Side-chain replacements in a minibinder against a bacterial acyltransferase

The site on this bacterial acyltransferase poses a mixed chemical problem. Tryptophan rings and aliphatic side chains lie among backbone polar groups and charges of both signs, so a binder must cover nonpolar surface without leaving polar groups unpartnered. The starting design was a 64-residue minibinder that presented two helices to the site. All structures and outcomes described here were computed, and none was tested by experiment.

Target sequence: MKTVLKQLKLAYYTILAKIFYPECPWIITWNPLGIQGYIFWQKIININDARHIAWPVHFTSRIGGDITVGCMTSPGYAPSTYINGLNGVDFGDNVWMGPGIKIISANHDLENYERHLSAPRMKIGNNVWLGANVILLPGVTIGHDTVVGAGAVVTKSLPANVIAVGNPAKIIKQR

Starting binder sequence: MEGMTLIQAAAYEQTLHIEMMEEVLRERSFLLSEKDRENYEDAYKRAKIKWYDVMELLAEEEAQ

Here is the predicted structure of the unmutated complex.
Amino acid sequence: MKTVLKQLKLAYYTILAKIFYPECPWIITWNPLGIQGYIFWQKIININDARHIAWPVHFTSRIGGDITVGCMTSPGYAPSTYINGLNGVDFGDNVWMGPGIKIISANHDLENYERHLSAPRMKIGNNVWLGANVILLPGVTIGHDTVVGAGAVVTKSLPANVIAVGNPAKIIKQR
Amino acid sequence: MEGMTLIQAAAYEQTLHIEMMEEVLRERSFLLSEKDRENYEDAYKRAKIKWYDVMELLAEEEAQ
């Protein structure tokens, strides 16, 4: 009884996901019970101009600019995400991001606040894990399979296969 | 979370992530295509490696 009901419920949410997020099949690997809220705020209401984004974005999150993602990666799914993609941000596959992260691809020009400063595209590698409240500054690249611990402020690029924590982020383990 | 070291926080978050992935593999993987399931299984293996590294750091911290 419970197993059948659970499977019917999952099938229903899978159908909703295919209707509203047709390019995001991995959405069912997350919390499917919440998908109706994402559909309402993002696709129906278009909060924060997020309707065009192919993956679910929480109504408290603001992401914009030139952003590309790999499979199983959904920037802004976690609450309170801020991503400024003015100079470009490329995410690889399977990037895990906690709530409250800030990814800032551009700073404002101090002499003209209506402009932004140029910086290299930010690149976040495959299988990267960004803990809650991590901040990535302009031009930063994160190598594949790296863990950035909660609360870290990443001011310089990190290589692959490391664990970095703190403000500013320091490597505390290399694989 | 209050009073946790940075390593303890990372270990906690990684453990929750691993538990979630195991639940997905056990209970929801039948909804994925073969390719998506293989990708998720690889992601799980990589997450376990990261979890092991964090747990090693935690054990070292606790031994001090």
């Amino acid at each position: 009884m419970k197993t059948v009901l659970k499977q019917l419920k999952l099938a229903y949410y899978t159908i909703l996901a295919k209707i509203f997020y047709p390019e995001c099949p991995w959405i069912i690997t997350w919390n499917p019970l919440g998908i109706q809220g994402y559909i309402f705020w993002q696709k129906i209401i278009n909060i924060n101009d997020a309707r065009h984004i192919a993956w679910p974005v929480h109504f408290t999150s603001r992401i914009g600019g030139d952003i590309t993602v790999g499979c199983m990666t959904s920037p802004g799914y976690a609450p309170s995400t801020y991503i400024n993609g003015l100079n470009g941000v490329d995410f690889g596959d399977n990037v895990w991001m906690g709530p409250g992260i800030k990814i800032i691809s551009a700073n404002h020009d101090l002499e003209n606040y209506e402009r932004h400063l140029s910086a290299p595209r930010m690149k976040i590698g495959n299988n990267v894990w960004l803990g809650a409240n991590v901040i990535l500054l302009p031009g930063v690249t994160i190598g594949h399979d790296t863990v950035v611990g909660a609360g870290a402020v990443v001011t310089k690029s990190l290589p692959a296969n490391v664990i970095a924590v703190g403000n500013p982020a320091k490597i505390i383990k290399q694989r | 979370m209050e009073g946790m070291t940075l390593i303890q926080a990372a270990a906690y978050e990684q453990t929750l992530h691993i538990e979630m992935m195991e639940e997905v593999l056990r209970e929801r993987s039948f909804l994925l295509s073969e390719k998506d399931r293989e990708n998720y299984e690889d992601a799980y293996k990589r997450a376990k490696i990261k979890w092991y590294d964090v747990m090693e750091l935690l054990a070292e911290e606790e031994a001090q």

Each candidate was made from, and compared with, the best design up to that point, called the template. Replacements always refer to the binder.

Should the binder carry L6Y+V24Y, its affinity was predicted to fall. In the first helix, Leu6 had rested on target Val165 and Val24 on target Thr29. The candidate had no reliable pose. Either tyrosine may have been too bulky, and the starting design remained the template.

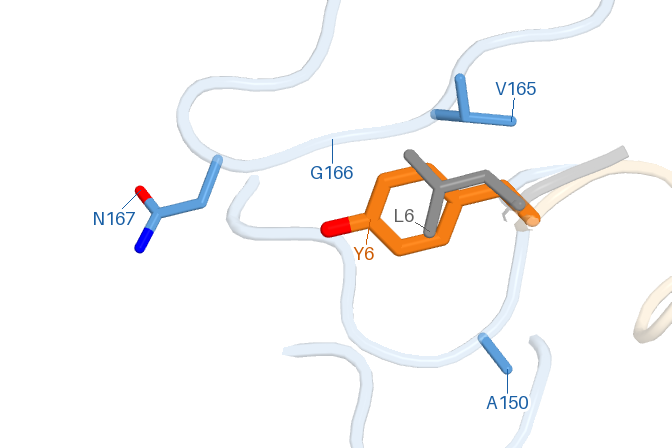
L6Y beside target Ala150, Val165, Gly166 and Asn167, with the old side chain gray, the new one orange and target residues blue. Throughout, dashed lines are the polar contacts of just the one model drawn; the discussion ignores those that don't recur across predictions.

For M20Q+Y40S+R46K, the model expected binding to fall sharply. Binder Met20 had lacked a steady contact, but in the second helix Tyr40 had covered target Thr29 and Met72, and Arg46 had lain against target Asn127 while pairing with Asp145. No dependable pose emerged to show which change mattered.

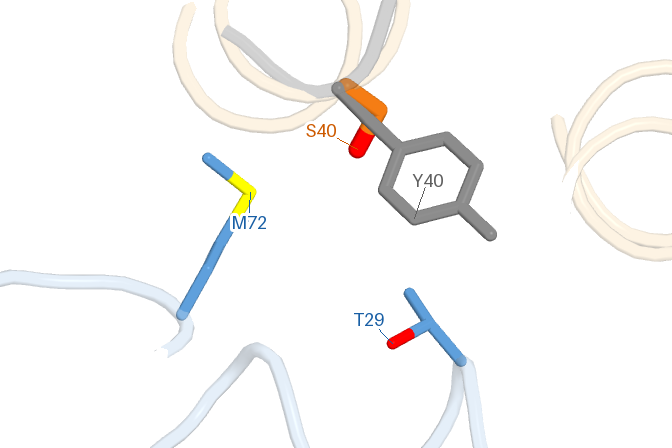
Y40S, overlaid on the template's pose, with target Thr29 and Met72.

Predicted affinity after K50R was essentially unchanged. Like the lysine, this second-helix arginine hydrogen-bonded to the backbone of target Asn127 and packed against Val147. It lost the salt bridge to target Asp145 at no evident net cost, and the template kept its lysine.

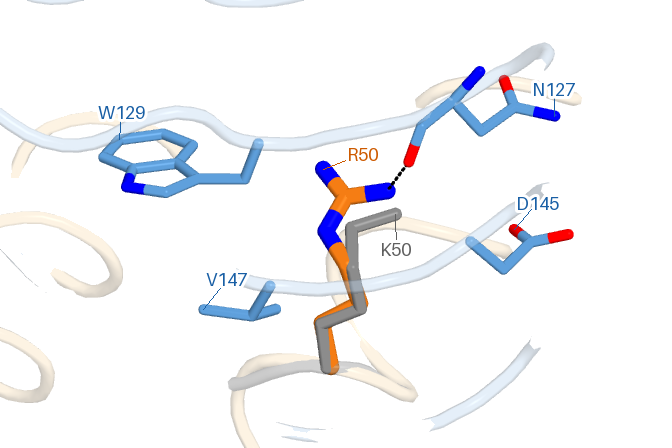
K50R with target Asn127, Trp129, Asp145 and Val147.

Should the binder carry A10L, its affinity was expected to rise greatly. The first-helix alanine had made no steady contact, whereas leucine reached target Trp129 and Val147, and binder Lys50 also settled against target Asp145. The larger side chain probably buried nonpolar surface that a methyl group could not reach. This candidate became the template.

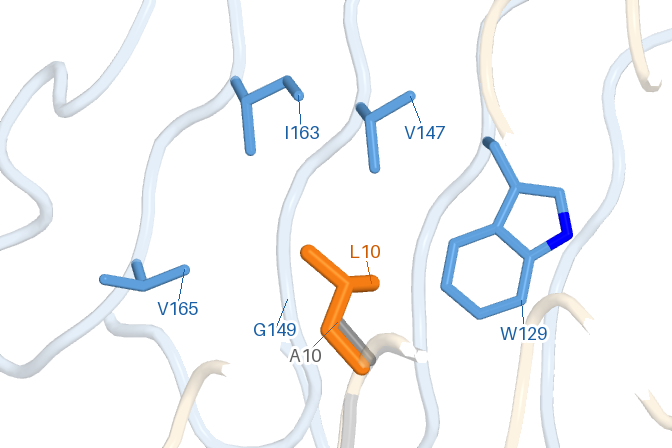
A10L with target Trp129, Val147, Gly149, Ile163 and Val165.

For R46E+E56Q, the model expected a steep fall in binding. Glu46 still touched target Asn127 but put a negative charge beside Asp145, the arginine's former partner. Gln56 only grazed target Lys173, with which the glutamate had formed a salt bridge. Binder His17 also lost its packing on target Trp129, and Lys50 came near the like-charged target Arg175. Poorer charge matching was a likely cause.

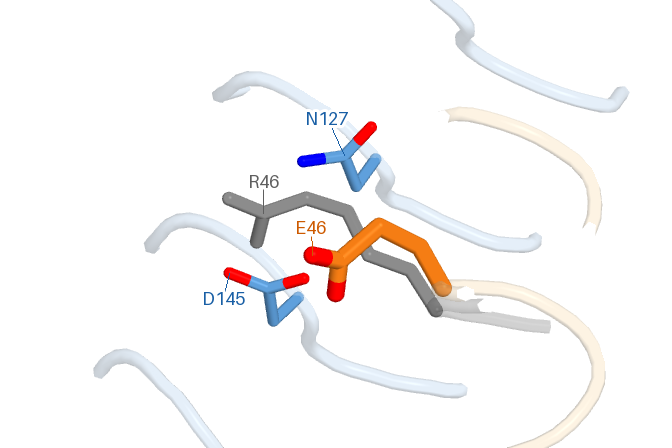
R46E with target Asn127 and Asp145.

Modelled affinity after H17F+R28K+K50R was greatly reduced. In the first helix, Phe17 still lay on target Trp96 and Trp129 but lacked the histidine's hydrogen bond to Trp129. Lys28 stayed against target Leu10 and Pro32 without the arginine's bond to the Trp30 backbone. Arg50 gained target Trp129 but released Asp145. The polar losses may have added up.

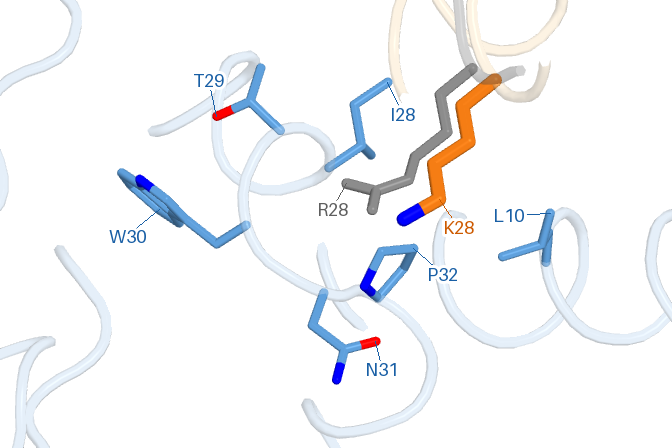
R28K with target Leu10, Ile28, Thr29, Trp30, Asn31 and Pro32.

Should the binder carry H17F+R28N+N39K, its predicted affinity would drop sharply. Phe17 again lacked the hydrogen bond, and the short Asn28 merely brushed target Leu10, Thr29 and Pro32, without bonding to Trp30. Second-helix position 39 shifted from target Met72 to Cys71, and binder Gln14 left target Trp129. No single loss could be assigned the blame.

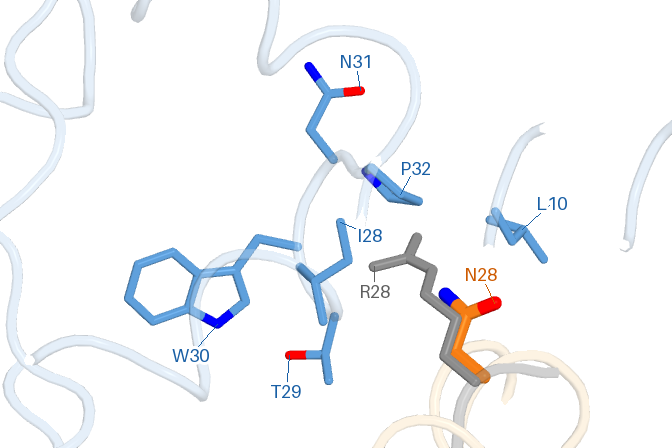
R28N with target Leu10, Ile28, Thr29, Trp30, Asn31 and Pro32.

For H17F alone, the model expected binding to fall. Phenylalanine preserved the packing on target Trp96 and Trp129, but its ring cannot replace an imidazole's hydrogen bond. That missing bond to Trp129 was the simplest explanation, and it may have contributed to both larger preceding losses.

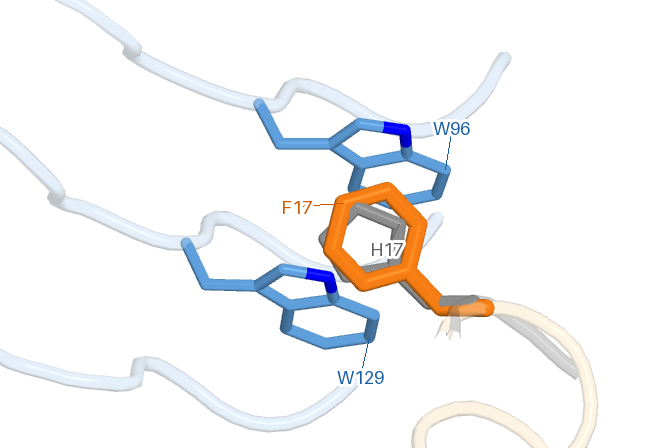
H17F with target Trp96 and Trp129.

Computed affinity after E13W+Q14L+Y40I was much reduced, and the pose became uncertain. Binder Glu13 and Gln14 had both lain against target Trp129, with Glu13 also hydrogen-bonding to the Ala132 backbone, while Tyr40 had covered target Thr29 and Met72. Added hydrophobicity near the tryptophan evidently did not guarantee a fit.

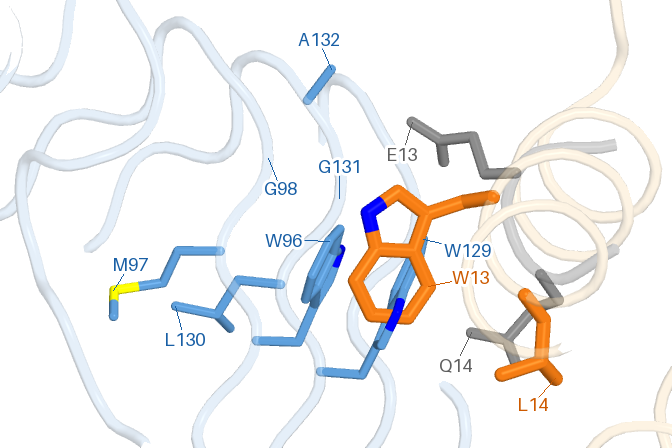
E13W and Q14L, overlaid on the template's pose, with target Trp96, Trp129, Gly131 and Ala132.

Should the binder carry Y40Q, its affinity was predicted to hold roughly steady. Glutamine traded the ring's packing on target Thr29 and Met72 for a hydrogen bond to Thr29. Binder Glu13 gained packing and a backbone hydrogen bond at target Ala150, and Arg28 moved from target Leu10 to Thr29. The aromatic ring thus seemed dispensable, although the template retained it.

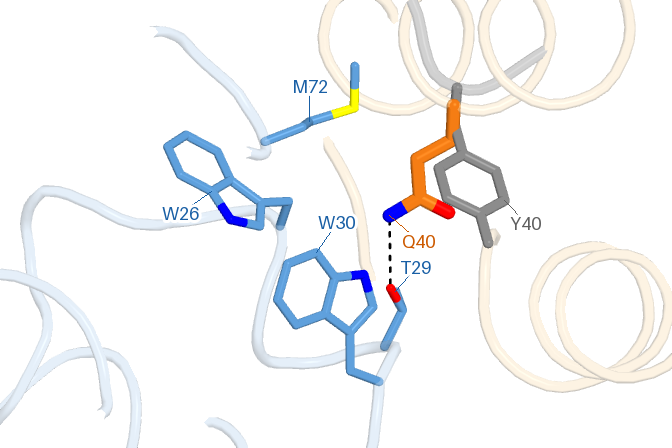
Y40Q with target Trp26, Thr29, Trp30 and Met72.

For I7V+Y40L+I49E, the model expected far weaker binding and found no reliable pose. Binder Ile7 had only skimmed target Ile172, Tyr40 had lain on Thr29 and Met72, and Ile49 had rested on Arg175. Glutamate might have seemed a natural partner for that arginine, but the former contacts did not explain the result.

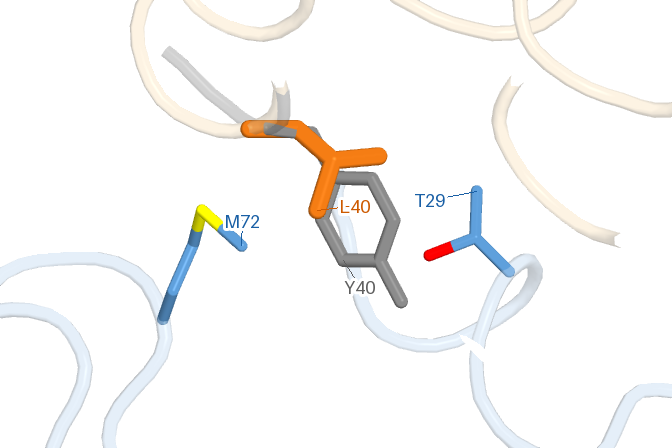
Y40L with target Thr29 and Met72.

Predicted affinity after E13I was sharply reduced, with no dependable pose. Isoleucine cannot make the glutamate's hydrogen bond to the backbone of target Ala132, and its branched side chain may fit poorly against Trp129. A flexible, polar residue appeared preferable, consistent with the earlier candidate containing E13W.

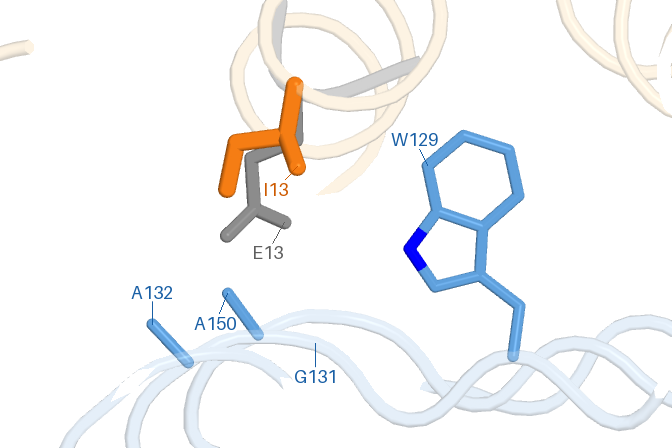
E13I with target Trp129, Gly131, Ala132 and Ala150.

Should the binder carry H17F+K50R, its affinity was expected to fall. Phe17 again packed without bonding to target Trp129. Arg50 kept target Val147 but lost Asn127 and Asp145, and binder Arg28 slipped off target Leu10. The outcome resembled that of H17F alone, suggesting that the arginine added little either way.

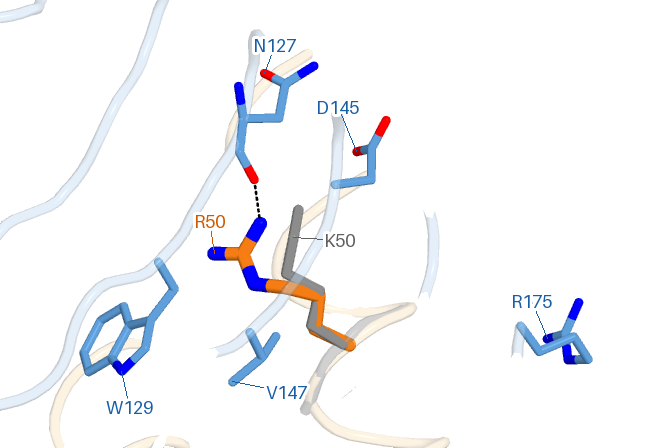
K50R with target Asn127, Trp129, Asp145, Val147 and Arg175.

For E27D+D53E, the model expected binding to decline. First-helix Asp27 maintained the salt bridge to target Lys6. Second-helix Glu53 still packed on target Lys173 and Arg175 but lost the aspartate's salt bridge to Arg175. Both charges were conserved, so side-chain length probably mattered.

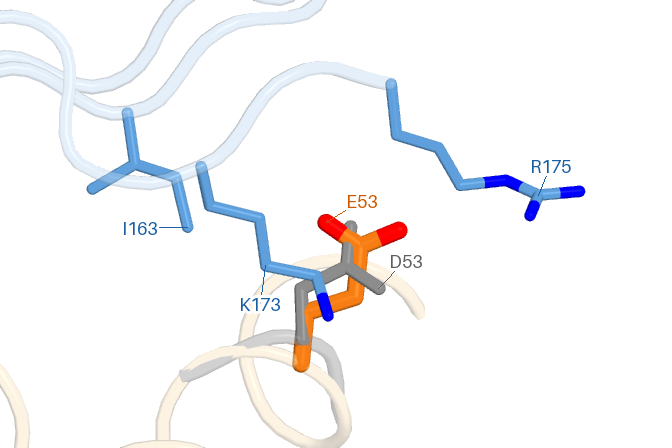
D53E with target Ile163, Lys173 and Arg175.

Modelled affinity after L10Y+K50H was greatly reduced, and the binder could not be placed with confidence. Tyrosine may have overfilled the space that leucine occupied against target Trp129 and Val147. Alternatively, the shorter, mostly uncharged histidine may have failed to replace the lysine's bonds to target Asn127 and Asp145.

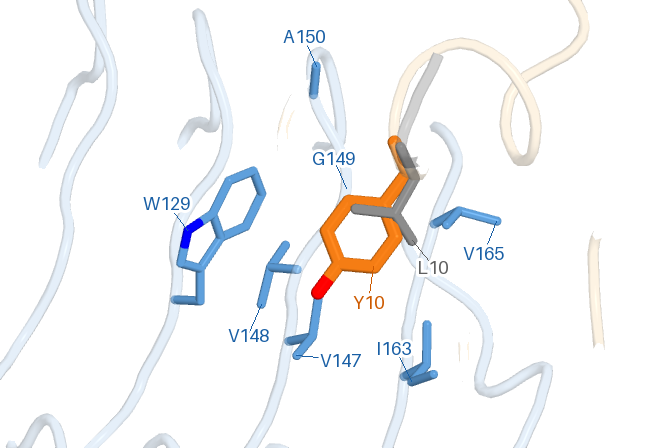
L10Y, overlaid on the template's pose, with target Trp129, Val147, Gly149, Ala150, Ile163 and Val165.

Should the binder carry E13I+Q14W+H17T, its predicted affinity would fall steeply. All three original residues had touched target Trp129, with Glu13 bonded to the Ala132 backbone and His17 to Trp129 itself. No reliable pose remained. Because E13I alone had done as much, little could be inferred about the other replacements.

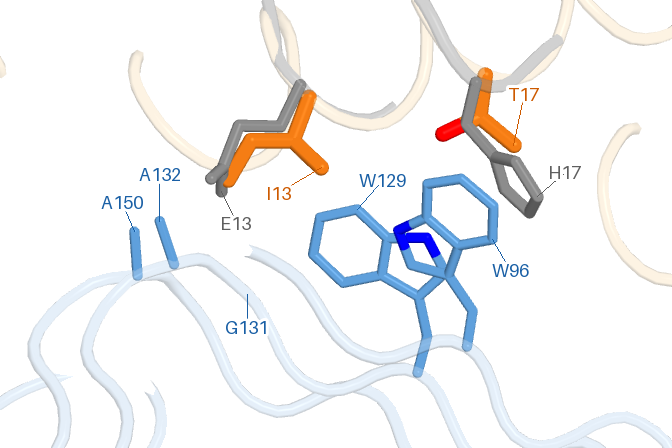
E13I and H17T, overlaid on the template's pose, with target Trp96, Trp129, Gly131, Ala132 and Ala150.

For Q14Y+R28K+K50R, the model expected binding to rise. Tyr14 extended the glutamine's packing on target Trp129 to Val147, and binder Glu13 gained target Gly131. Lys28 kept target Leu10 and the Trp30 backbone bond but lost Pro32. Arg50 left target Asn127 and Asp145, lying on Val147 and the like-charged Arg175. Broader aromatic coverage was a plausible cause, though Q14Y was never examined alone. This candidate became the template.

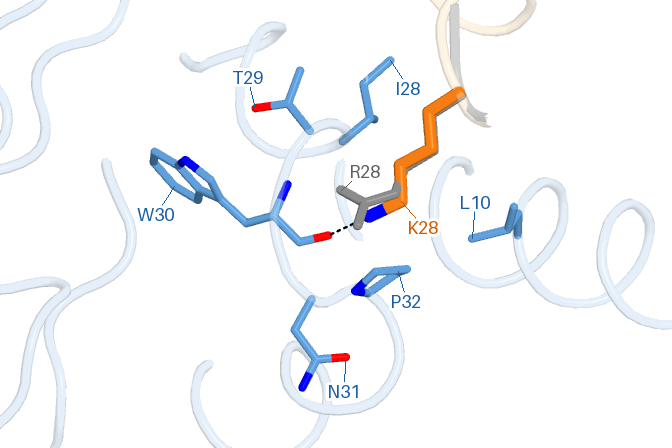
R28K with target Leu10, Ile28, Thr29, Trp30, Asn31 and Pro32.

Computed affinity after A43P was greatly reduced. Proline touched target Asn94 as alanine had, and binder Glu13 gained packing on target Ala132, so the contacts did not account for the loss. Lacking a backbone amide hydrogen, proline probably strained the second helix.

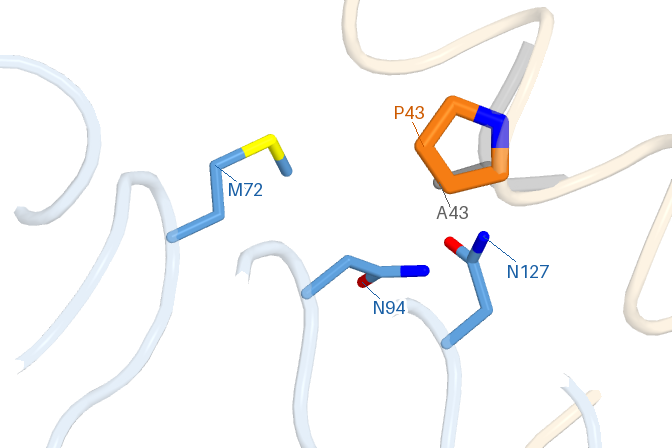
A43P with target Met72, Asn94 and Asn127.

Should the binder carry A9R+K28R, its affinity was predicted to rise. First-helix Arg9 reached target Ala150, where alanine had made no steady contact. The restored Arg28 traded target Leu10 and the Trp30 bond for packing on Thr29 and Pro32 and a hydrogen bond to the Thr29 backbone. Binder His17 regained its bond to target Trp129, Met20 met target Trp30 and Leu31 met target Thr29, while Glu13 left target Gly131. Both replacements were carried forward, their shares unresolved.

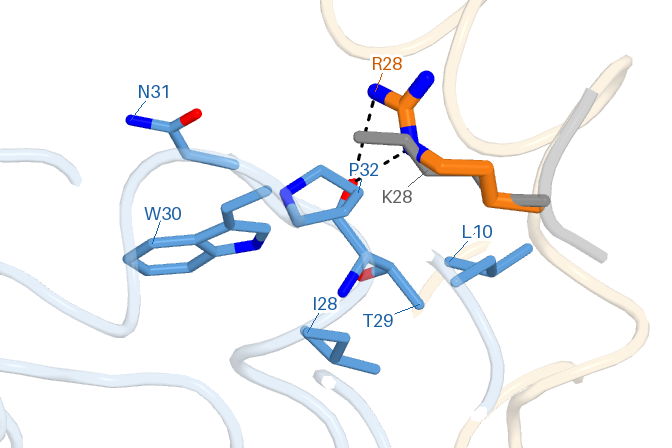
K28R with target Leu10, Ile28, Thr29, Trp30, Asn31 and Pro32.

That candidate was the best overall, differing from the start by A9R+A10L+Q14Y+K50R. Its interface was modelled with confidence, and its predicted binding was far stronger than the starting design's.

Final binder sequence: MEGMTLIQRLAYEYTLHIEMMEEVLRERSFLLSEKDRENYEDAYKRAKIRWYDVMELLAEEEAQ

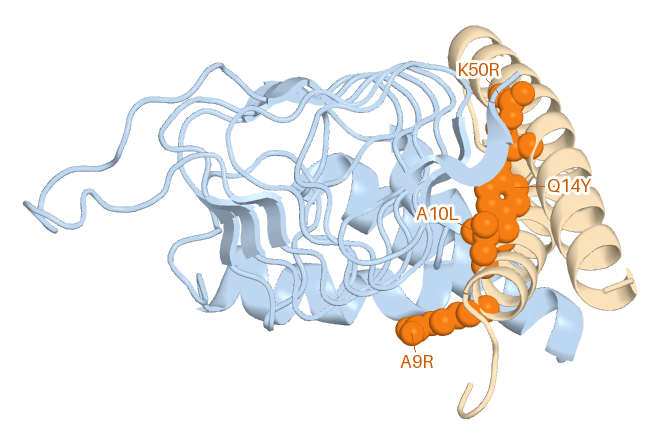
The final complex, with the target pale blue, the binder pale orange and side chains that differ from the start as orange spheres.

The predictions favored a first helix fitted closely around target Trp129. Leucine at binder position 10, reaching Trp129 and Val147, gave the clearest gain. Position 17 favored histidine, able both to pack on the two tryptophans and to hydrogen-bond, and position 13 favored glutamate over isoleucine. Tyrosine at 14 and arginines at 9 and 28 were supported only in combinations, with position 28 apparently suited to a long side chain that could reach the target backbone at Thr29 or Trp30.

On the second helix, the predictions favored matched charges, with binder Arg46 facing target Asp145, Asp53 facing Arg175 and Glu56 facing Lys173, although these positions were varied only in combinations. Position 50 accepted lysine or arginine, and position 40 tyrosine or glutamine. They argued against proline within this helix, an acid facing target Asp145, and nonpolar replacements at binder positions 13 and 17. Candidates with tyrosine in place of the aliphatic residues at binder positions 6, 10 or 24 also fared poorly, though never in isolation.